Biochemist: The target is an HNH nuclease domain-containing protein from Sporomusa.

Target sequence: MIPKTPRIKNPKLIKQIRSIGYCEYCSSRFALQVHHIKTRGAGGNDTEDNLICLCYLCHGWAHDGLIRKEELREIVNKRGRDYNVD

Starting nanobody, numbered sequentially along the chain: QVQLQESGGGLVQPGGSLRLSCAASGRPISMLNLGWFRQAPGKGREFVASITGIEGITDYTDSVKGRFTISRDNAKNTMYLQMNNLKPEDTATYYCARTTGGLDRRRASGYDHWGQGTQVTVSS

The predicted pose of the binder on its target:
């Protein structure tokens, strides 16, 4: 049995990400929730690179794999670097 | 993987109309935040119009308001730009493109996938 590394918890950051106020994939303002790109069950941390604000539909699409984890990681990475793109 | 292809450009007299199409494949168009941009020779790509995915919220640059209408048909997986009362200054290559949420939808640099473009020429 391999011991599980404890995941990082940060409820204040989750509230910050939820407060973005729109789906970071489709721009919807309805039924928003914070999604872990790497899931809590897989050891996913409460970190800016792992938390994304999604509406209910995009959350389902991310869960089902129609929106790929790599695409979500690109979105959150751009959140930190947008000042240097233009 | 999303693919976008424009069609419907052409030569038209001032005051005329055209409807551009942007056919999407690889994903349902209702998932996509889409925009129309245009580029005249010697200029950068200029924002024309956008429509958000699930909610269908539209935005237009001031010079086309009241003349251009962005829309989509989910069954055909196609976005449209209806262009009425065309003017010579509307002459450009028109592109459709996709972005994700959280980005300024008026900035071309925020779009990560582009069609090949369709030419619109407005000349007497």
């Amino acid at each position: 049995m391999i011991p599980k590394t404890p995941r990082i918890k940060n409820p204040k950051l989750i509230k910050q990400i939820r407060s973005i106020g729109y789906c970071e994939y489709c721009s919807s303002r309805f039924a928003l929730q914070v999604h872990h790109i790497k899931t809590r069950g897989a050891g996913g941390n409460d970190t800016e690179d792992n938390l994304i604000c999604l509406c209910y539909l995009c959350h389902g699409w991310a869960h089902d794999g129609l929106i790929r984890k790599e695409e979500l990681r690109e979105i959150v990475n751009k959140r930190g670097r947008d000042y240097n793109v233009d | 993987q999303v693919q976008l292809q424009e069609s419907g450009g052409g030569l038209v007299q001032p005051g005329g109309s055209l409807r551009l199409s942007c056919a999407a494949s690889g994903r349902p168009i209702s998932m996509l935040n889409l925009g129309w941009f245009r580029q005249a020779p010697g200029k950068g790509r200029e924002f024309v119009a956008s429509i958000t995915g699930i909610e269908g919220i539209t935005d237009y640059t001031d010079s086309v308001k009241g003349r251009f209408t962005i829309s989509r048909d989910n069954a055909k997986n196609t976005m449209y730009l209806q262009m009425n009362n065309l003017k010579p200054e509307d002459t450009a290559t028109y592109y459709c493109a996709r972005t994700t949420g959280g980005l300024d939808r008026r900035r071309a640099s925020g779009y990560d996938h582009w069609g090949q473009g369709t030419q619109v020429t407005v000349s007497s």

The structures here are models, so every effect on binding is a prediction rather than a measurement.

Binder G102, in CDR3, only grazes target Y22 and S27. If we make G102R, do we lose affinity?

Structural biologist: No, predicted affinity is about the same. The arginine rests against target Y83, apparently to little benefit. The starting design remains the baseline.

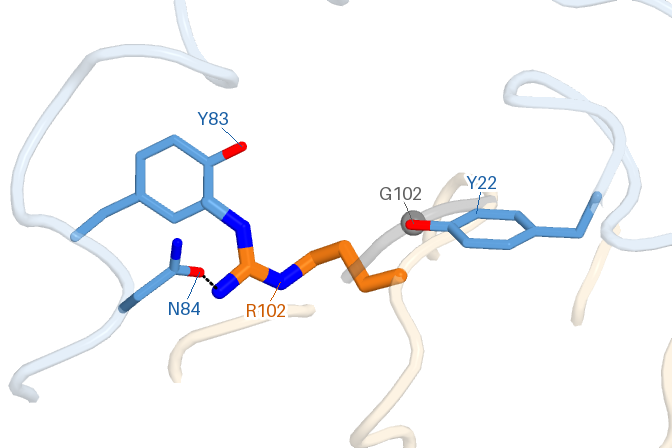
G102R near target Y22 and Y83, with the old side chain gray, the new one orange and target residues blue. The close-ups each come from a single predicted structure, whose polar contacts are dashed; the text follows the consensus of the predictions, so the two can differ.

Biochemist: In CDR2, binder I54 lies against target C26, L57 and W61. Does I54V improve binding?

Structural biologist: Yes, the predicted gain is large. Valine keeps C26 and L57 and trades W61 for target S28, while binder E55 gains a salt bridge to target R29. The shorter hydrophobic side chain may let the loop settle better. This becomes the baseline.

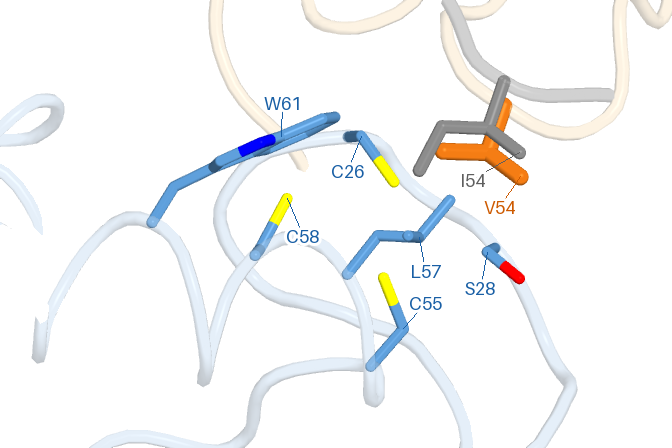
I54V with target C26, S28, L57 and W61.

Biochemist: Binder M31, in CDR1, contacts target Y25, W61, L66 and I67. In CDR3, G102 makes only glancing contact and A108 nothing steady. Can you tell me whether M31I+G102N+A108K improves affinity?

Structural biologist: Yes, predicted affinity improves. I31 gives up L66 but adds target L57 and C58, N102 hydrogen-bonds to the backbone of target I75, and K108 finds no lasting partner. Binder P28 now meets W61, and binder D112 approaches the like-charged target E74. Isoleucine may fit this hydrophobic patch better, though this design cannot apportion credit. All three mutations enter the baseline.

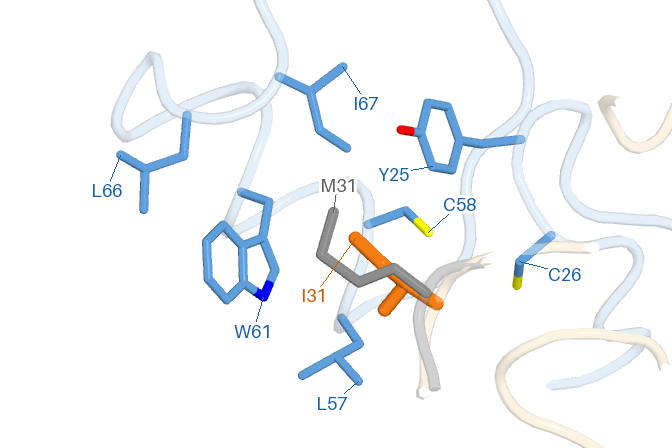
M31I among target Y25, L57, C58, W61 and I67.

Biochemist: Binder N33, in CDR1, touches target C26 and hydrogen-bonds to S27. Binder R98, in CDR3, hydrogen-bonds to target Y25 and forms a salt bridge with E71. With N33L+R98H, do we lose affinity?

Structural biologist: Yes, predicted affinity falls sharply, and no reliable binding pose emerges. Leucine's side chain cannot hydrogen-bond, and histidine is shorter than arginine and mostly uncharged, so either could be responsible.

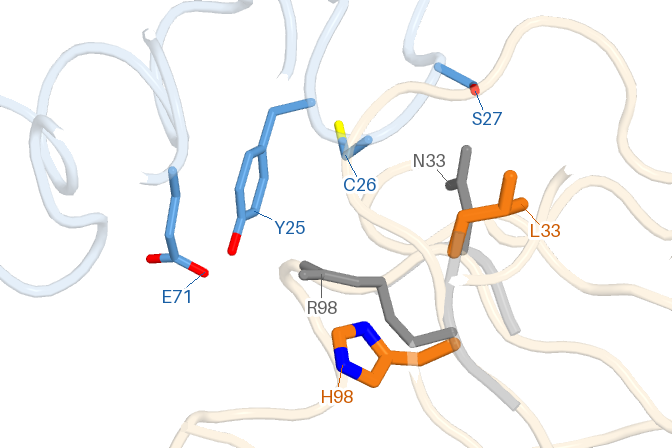
N33L+R98H with target Y25, C26, S27 and E71.

Biochemist: Binder E55, in CDR2, lies against target S28 and F30 and holds R29 through a backbone hydrogen bond and a salt bridge. Binder N102 bonds to target I75's backbone. Does E55D+N102G improve binding?

Structural biologist: Yes, predicted binding is better. D55 loses the salt bridge, keeps the other contacts and adds a hydrogen bond to S28. The restored G102 just brushes target Y22. The shorter acid may suit this target loop, but glycine could contribute too. Both join the baseline.

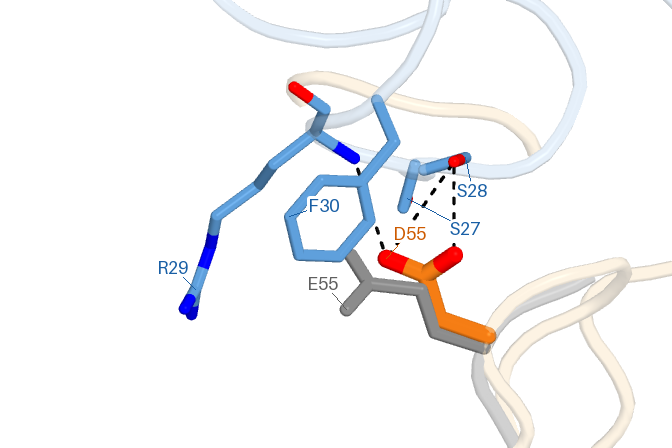
E55D beside target S28, R29 and F30.

Biochemist: Binder P28, in CDR1, rests on target W61, and G102 brushes target Y22. Can you say whether P28T+G102R improves affinity?

Structural biologist: No, predicted affinity drops steeply. T28 still meets W61 and R102 leans on Y22. Target S27 gains a hydrogen bond from binder G101's backbone but loses contact with binder T52. Since G102R was neutral earlier, I suspect the loss of proline.

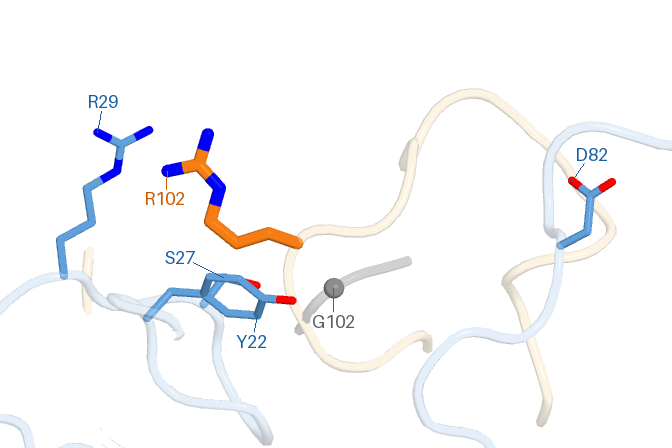
G102R near target Y22 and S27.

Biochemist: Binder I31 sits among target Y25, C58, W61 and I67. If we revert it with I31M, do we lose affinity?

Structural biologist: Yes, predicted affinity falls. Methionine swaps C58 for target L66, binder P28 moves from W61 to L66, and binder V54 picks up W61. The compact, branched isoleucine probably seats CDR1 better than flexible methionine does.

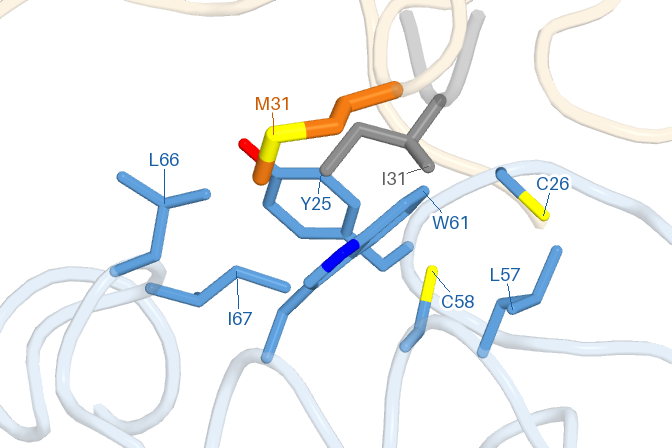
I31M with target Y25, C58, W61, L66 and I67.

Biochemist: Binder G53, in CDR2, makes a backbone-to-backbone hydrogen bond with target C26. I31 occupies its hydrophobic patch, and G102 skims target Y22. Does I31M+G53A+G102R improve binding?

Structural biologist: No, predicted binding is much worse. M31 retains only target Y25 and W61, A53 touches C26 without the hydrogen bond, and R102's backbone bonds to target S27. Binder D55 also loses its bond to target R29. Methionine is already unfavorable alone, and a disturbed CDR2 may add to that.

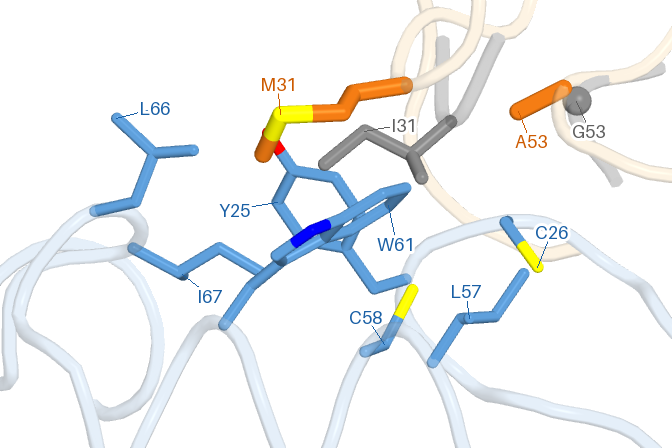
I31M+G53A with target Y25, C26 and W61.

Biochemist: Can you tell me whether G53A alone, at that backbone bond to target C26, improves affinity?

Structural biologist: No, the predicted drop is large. The bond disappears, alanine only grazes target Y25 and C26, and the pose shifts. Binder I31 loses its packing against target Y25 and C58, and binder P28 leaves target W61. Such a close backbone approach seems to leave no room for even a methyl group.

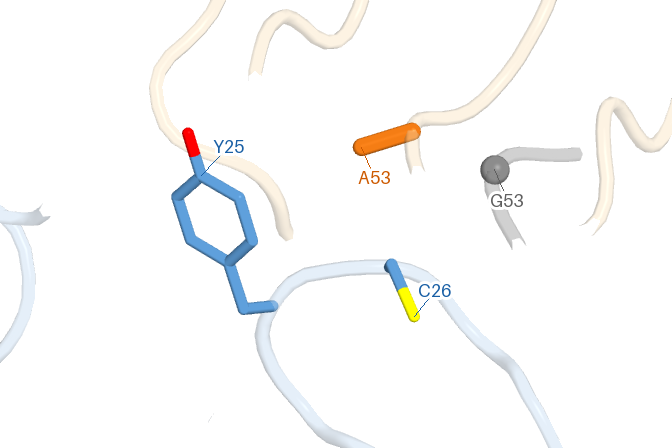
G53A beside target Y25 and C26.

Biochemist: Binder T99, in CDR3, lightly touches target Y25, which I31 contacts along with C58, W61 and I67. With I31M+T99F, do we lose affinity?

Structural biologist: Yes, a great deal in the prediction. M31 loses Y25 and C58 while adding target L66, and F99 merely skims target Y25 and S27. Binder G53 loses its bond to target C26, and D55 leaves target F30, so the two mutations together seem to unseat CDR2.

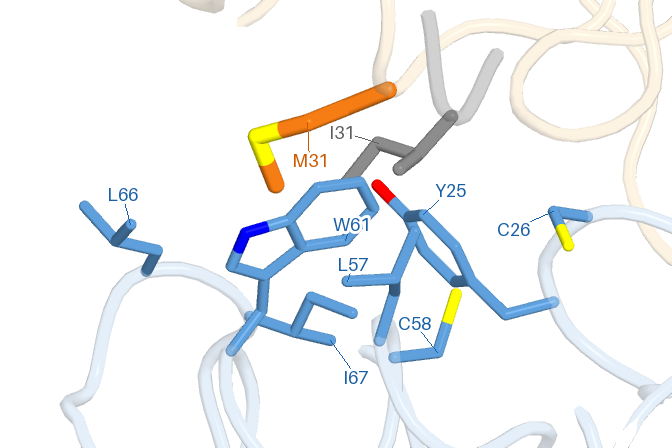
I31M with target Y25, C58, W61, L66 and I67.

Biochemist: Binder R106, in CDR3, has no steady target contact, and T99 has only that light touch on target Y25. Does T99F+R106G improve binding?

Structural biologist: No, it makes predicted binding far worse. F99 grazes target Y25 and S27, G106 has no stable partner, and binder N33 and G101 even gain hydrogen bonds. The contacts don't explain the loss.

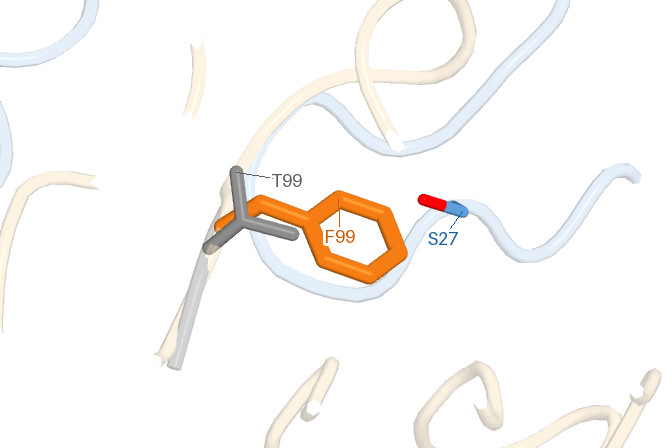
T99F near target S27.

Biochemist: Binder G101, in CDR3, pairs its backbone with that of target E24. G102 brushes target Y22, and I31 fills the patch around target W61. Can you say whether I31R+G101H+G102I improves affinity?

Structural biologist: No, predicted affinity drops sharply, with no dependable pose. A charge in the hydrophobic patch or bulk in place of the glycines could each be the cause.

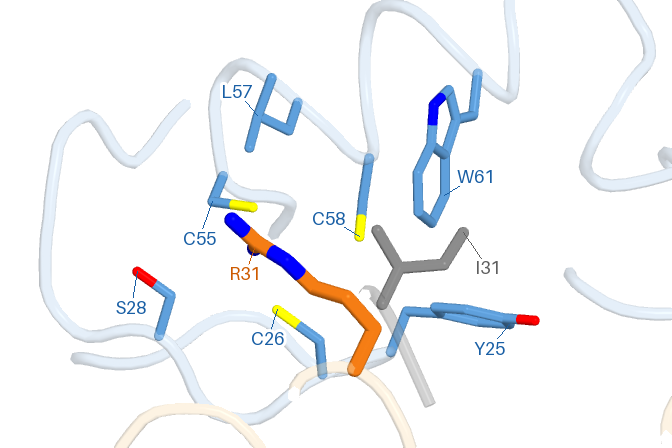
I31R with target Y25, L57, C58 and W61.

Biochemist: Binder G53 bonds to target C26, D55 engages target S28, R29 and F30, and L103, in CDR3, grazes target K78. If we make G53F+D55V+L103G, do we lose affinity?

Structural biologist: Yes, the predicted loss is large, and the binder cannot be placed with confidence. Phenylalanine probably crowds a site where alanine already fits poorly, and valine cannot make aspartate's side-chain hydrogen bonds. Their separate costs are unknown.

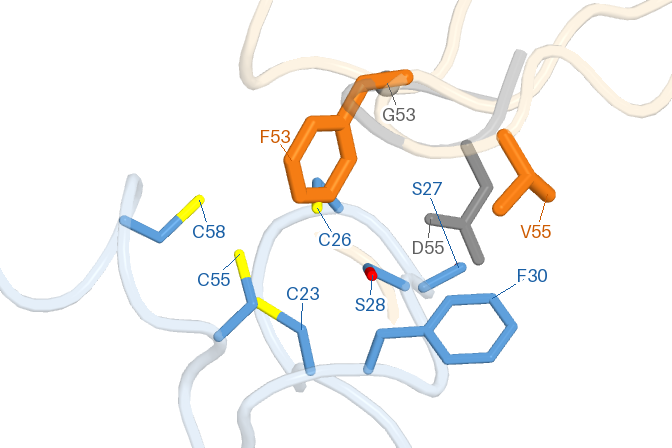
D55V+G53F laid onto the baseline pose, near target C26, S28 and F30.

Biochemist: Binder I31 contacts target Y25, C58, W61 and I67, D55 holds the target's S28 to F30 stretch, and G102 skims target Y22. Does I31L+D55G+G102N improve binding?

Structural biologist: No, predicted binding is much worse, again without a trustworthy pose. N102 was present in an earlier baseline, so I lean toward the missing aspartate or leucine's different branching as the cause.

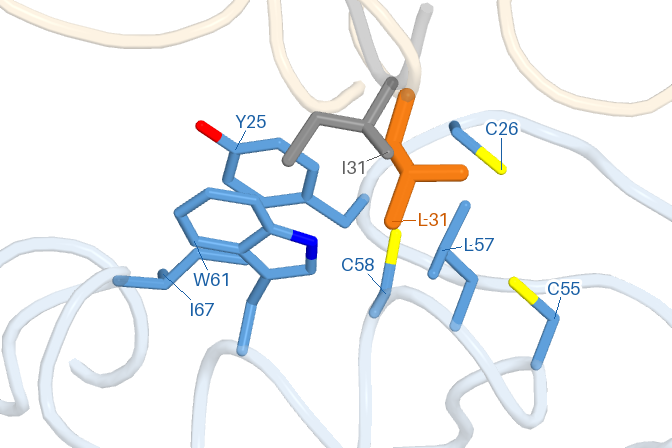
I31L laid onto the baseline pose, among target Y25, C58, W61 and I67.

Biochemist: Can you tell me whether T99F by itself, replacing that light contact with target Y25, improves affinity?

Structural biologist: No, predicted affinity drops. The ring only brushes target Y25 and S27, and binder N33 gains a bond to Y25's backbone. The extra bulk seems to find no pocket. The loss is smaller than with I31M or R106G alongside, suggesting that each adds a cost.

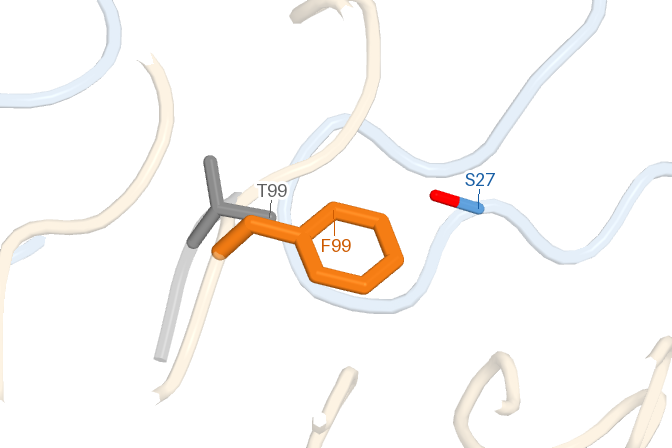
T99F beside target S27.

Biochemist: Binder P28 rests on target W61. With P28T alone, do we lose affinity?

Structural biologist: Yes, predicted affinity falls steeply. Threonine still touches W61, and binder V54 loses target S28, which hardly explains so large an effect. Proline may hold CDR1 in shape, or its ring may suit tryptophan better. This mutation could account for the earlier P28T+G102R result.

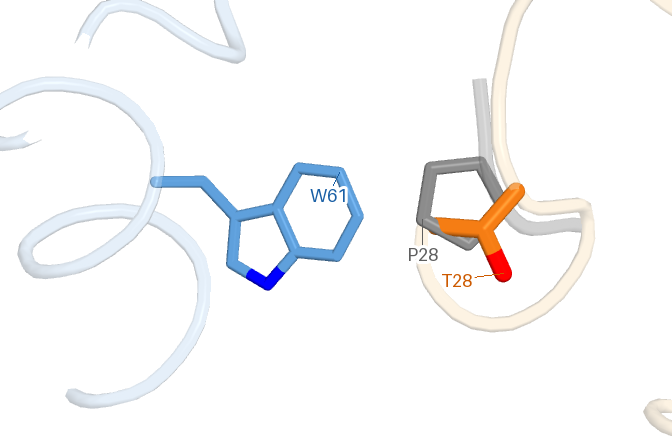
P28T against target W61.

Biochemist: Binder V54 nestles against target C26, S28 and L57. Does V54G improve binding?

Structural biologist: No, it makes predicted binding worse. Glycine loses L57 and scarcely reaches C26 and S28. With isoleucine also behind valine, the site seems to want a modest hydrophobic side chain.

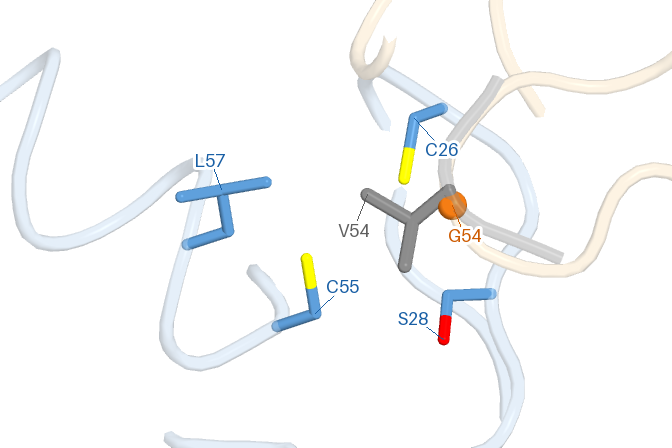
V54G with target C26, S28 and L57.

Biochemist: Binder T52, in CDR2, contacts target S27, R98 holds target Y25 and E71, and G101 bonds to target E24's backbone. Can you say whether T52S+R98W+G101N improves affinity?

Structural biologist: No, predicted affinity drops a long way. S52 only grazes target C26 and S27, W98 lies against Y25 without the hydrogen bond or salt bridge, and N101 has no steady contact. The lost polar anchors probably matter, though I can't rank them.

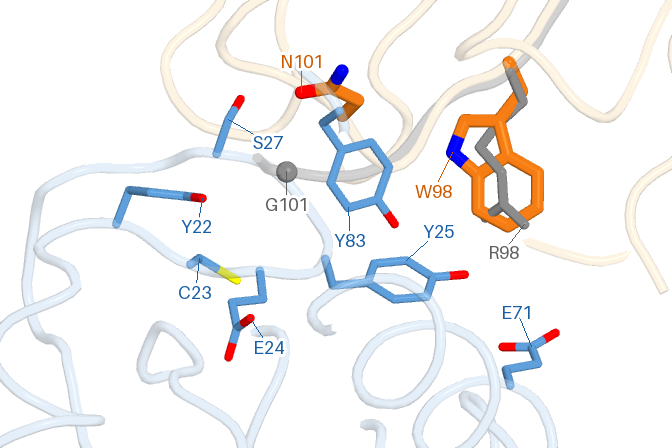
G101N+R98W with target E24, Y25 and E71.

Biochemist: Binder P28 meets target W61, G53 bonds to target C26, and G102 brushes target Y22. If we make P28V+G53W+G102T, do we lose affinity?

Structural biologist: Yes, predicted affinity falls sharply, and no convincing pose is found. Single mutations at P28 and G53 were each costly, and tryptophan is probably far too large for the latter site, but nothing here isolates the cause.

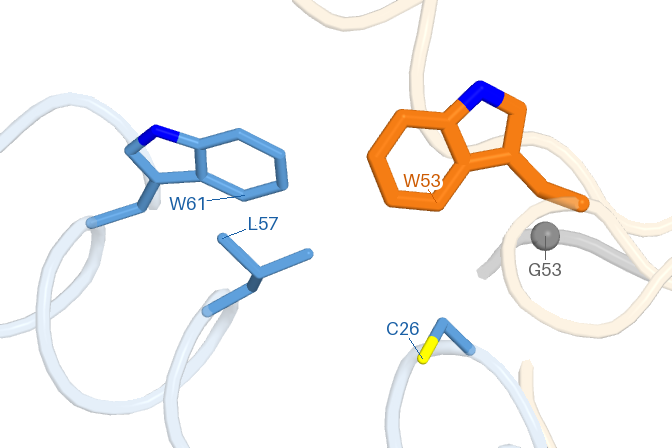
G53W near target C26, L57 and W61.

Biochemist: Which design is best overall?

Structural biologist: The baseline carrying M31I+I54V+E55D+A108K. It is predicted to bind far better than the start, with moderate confidence in the modeled interface.

Its sequence is: QVQLQESGGGLVQPGGSLRLSCAASGRPISILNLGWFRQAPGKGREFVASITGVDGITDYTDSVKGRFTISRDNAKNTMYLQMNNLKPEDTATYYCARTTGGLDRRRKSGYDHWGQGTQVTVSS

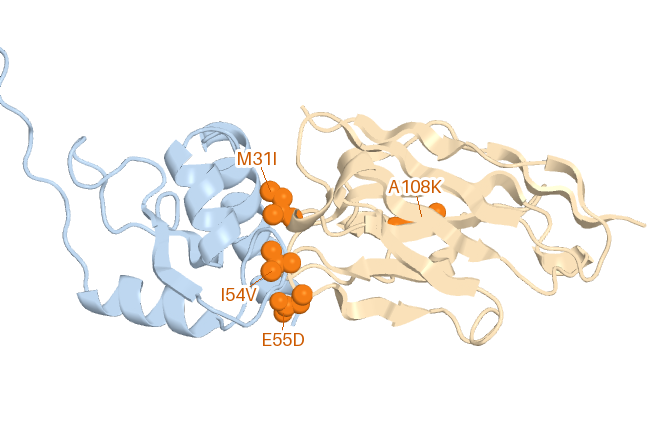
The final complex, with the target pale blue, the binder pale orange and side chains that differ from the start as orange spheres.

Biochemist: What does this target want from a binder?

Structural biologist: The predictions favor compact hydrophobic side chains on the patch around target Y25, C26, L57, C58 and W61: proline at binder position 28, isoleucine at 31 and valine at 54. They favor glycine at binder 53, whose backbone bonds to target C26. Binder G101 makes a similar bond to target E24, though it is never changed alone.

Polar contacts surround that core. Binder N33 and T52 meet target S27, D55 engages target S28 to F30, binder R27 and R98 pair with target E71, and binder D112 with target K78. These look worth keeping, although none is tested singly, and K108 has no demonstrated role.

The predictions argue against a side chain at binder 53, threonine at 28, methionine at 31, isoleucine or glycine at 54, and phenylalanine at 99. Binder position 102 appears more forgiving, but a new contact there need not mean stronger predicted binding.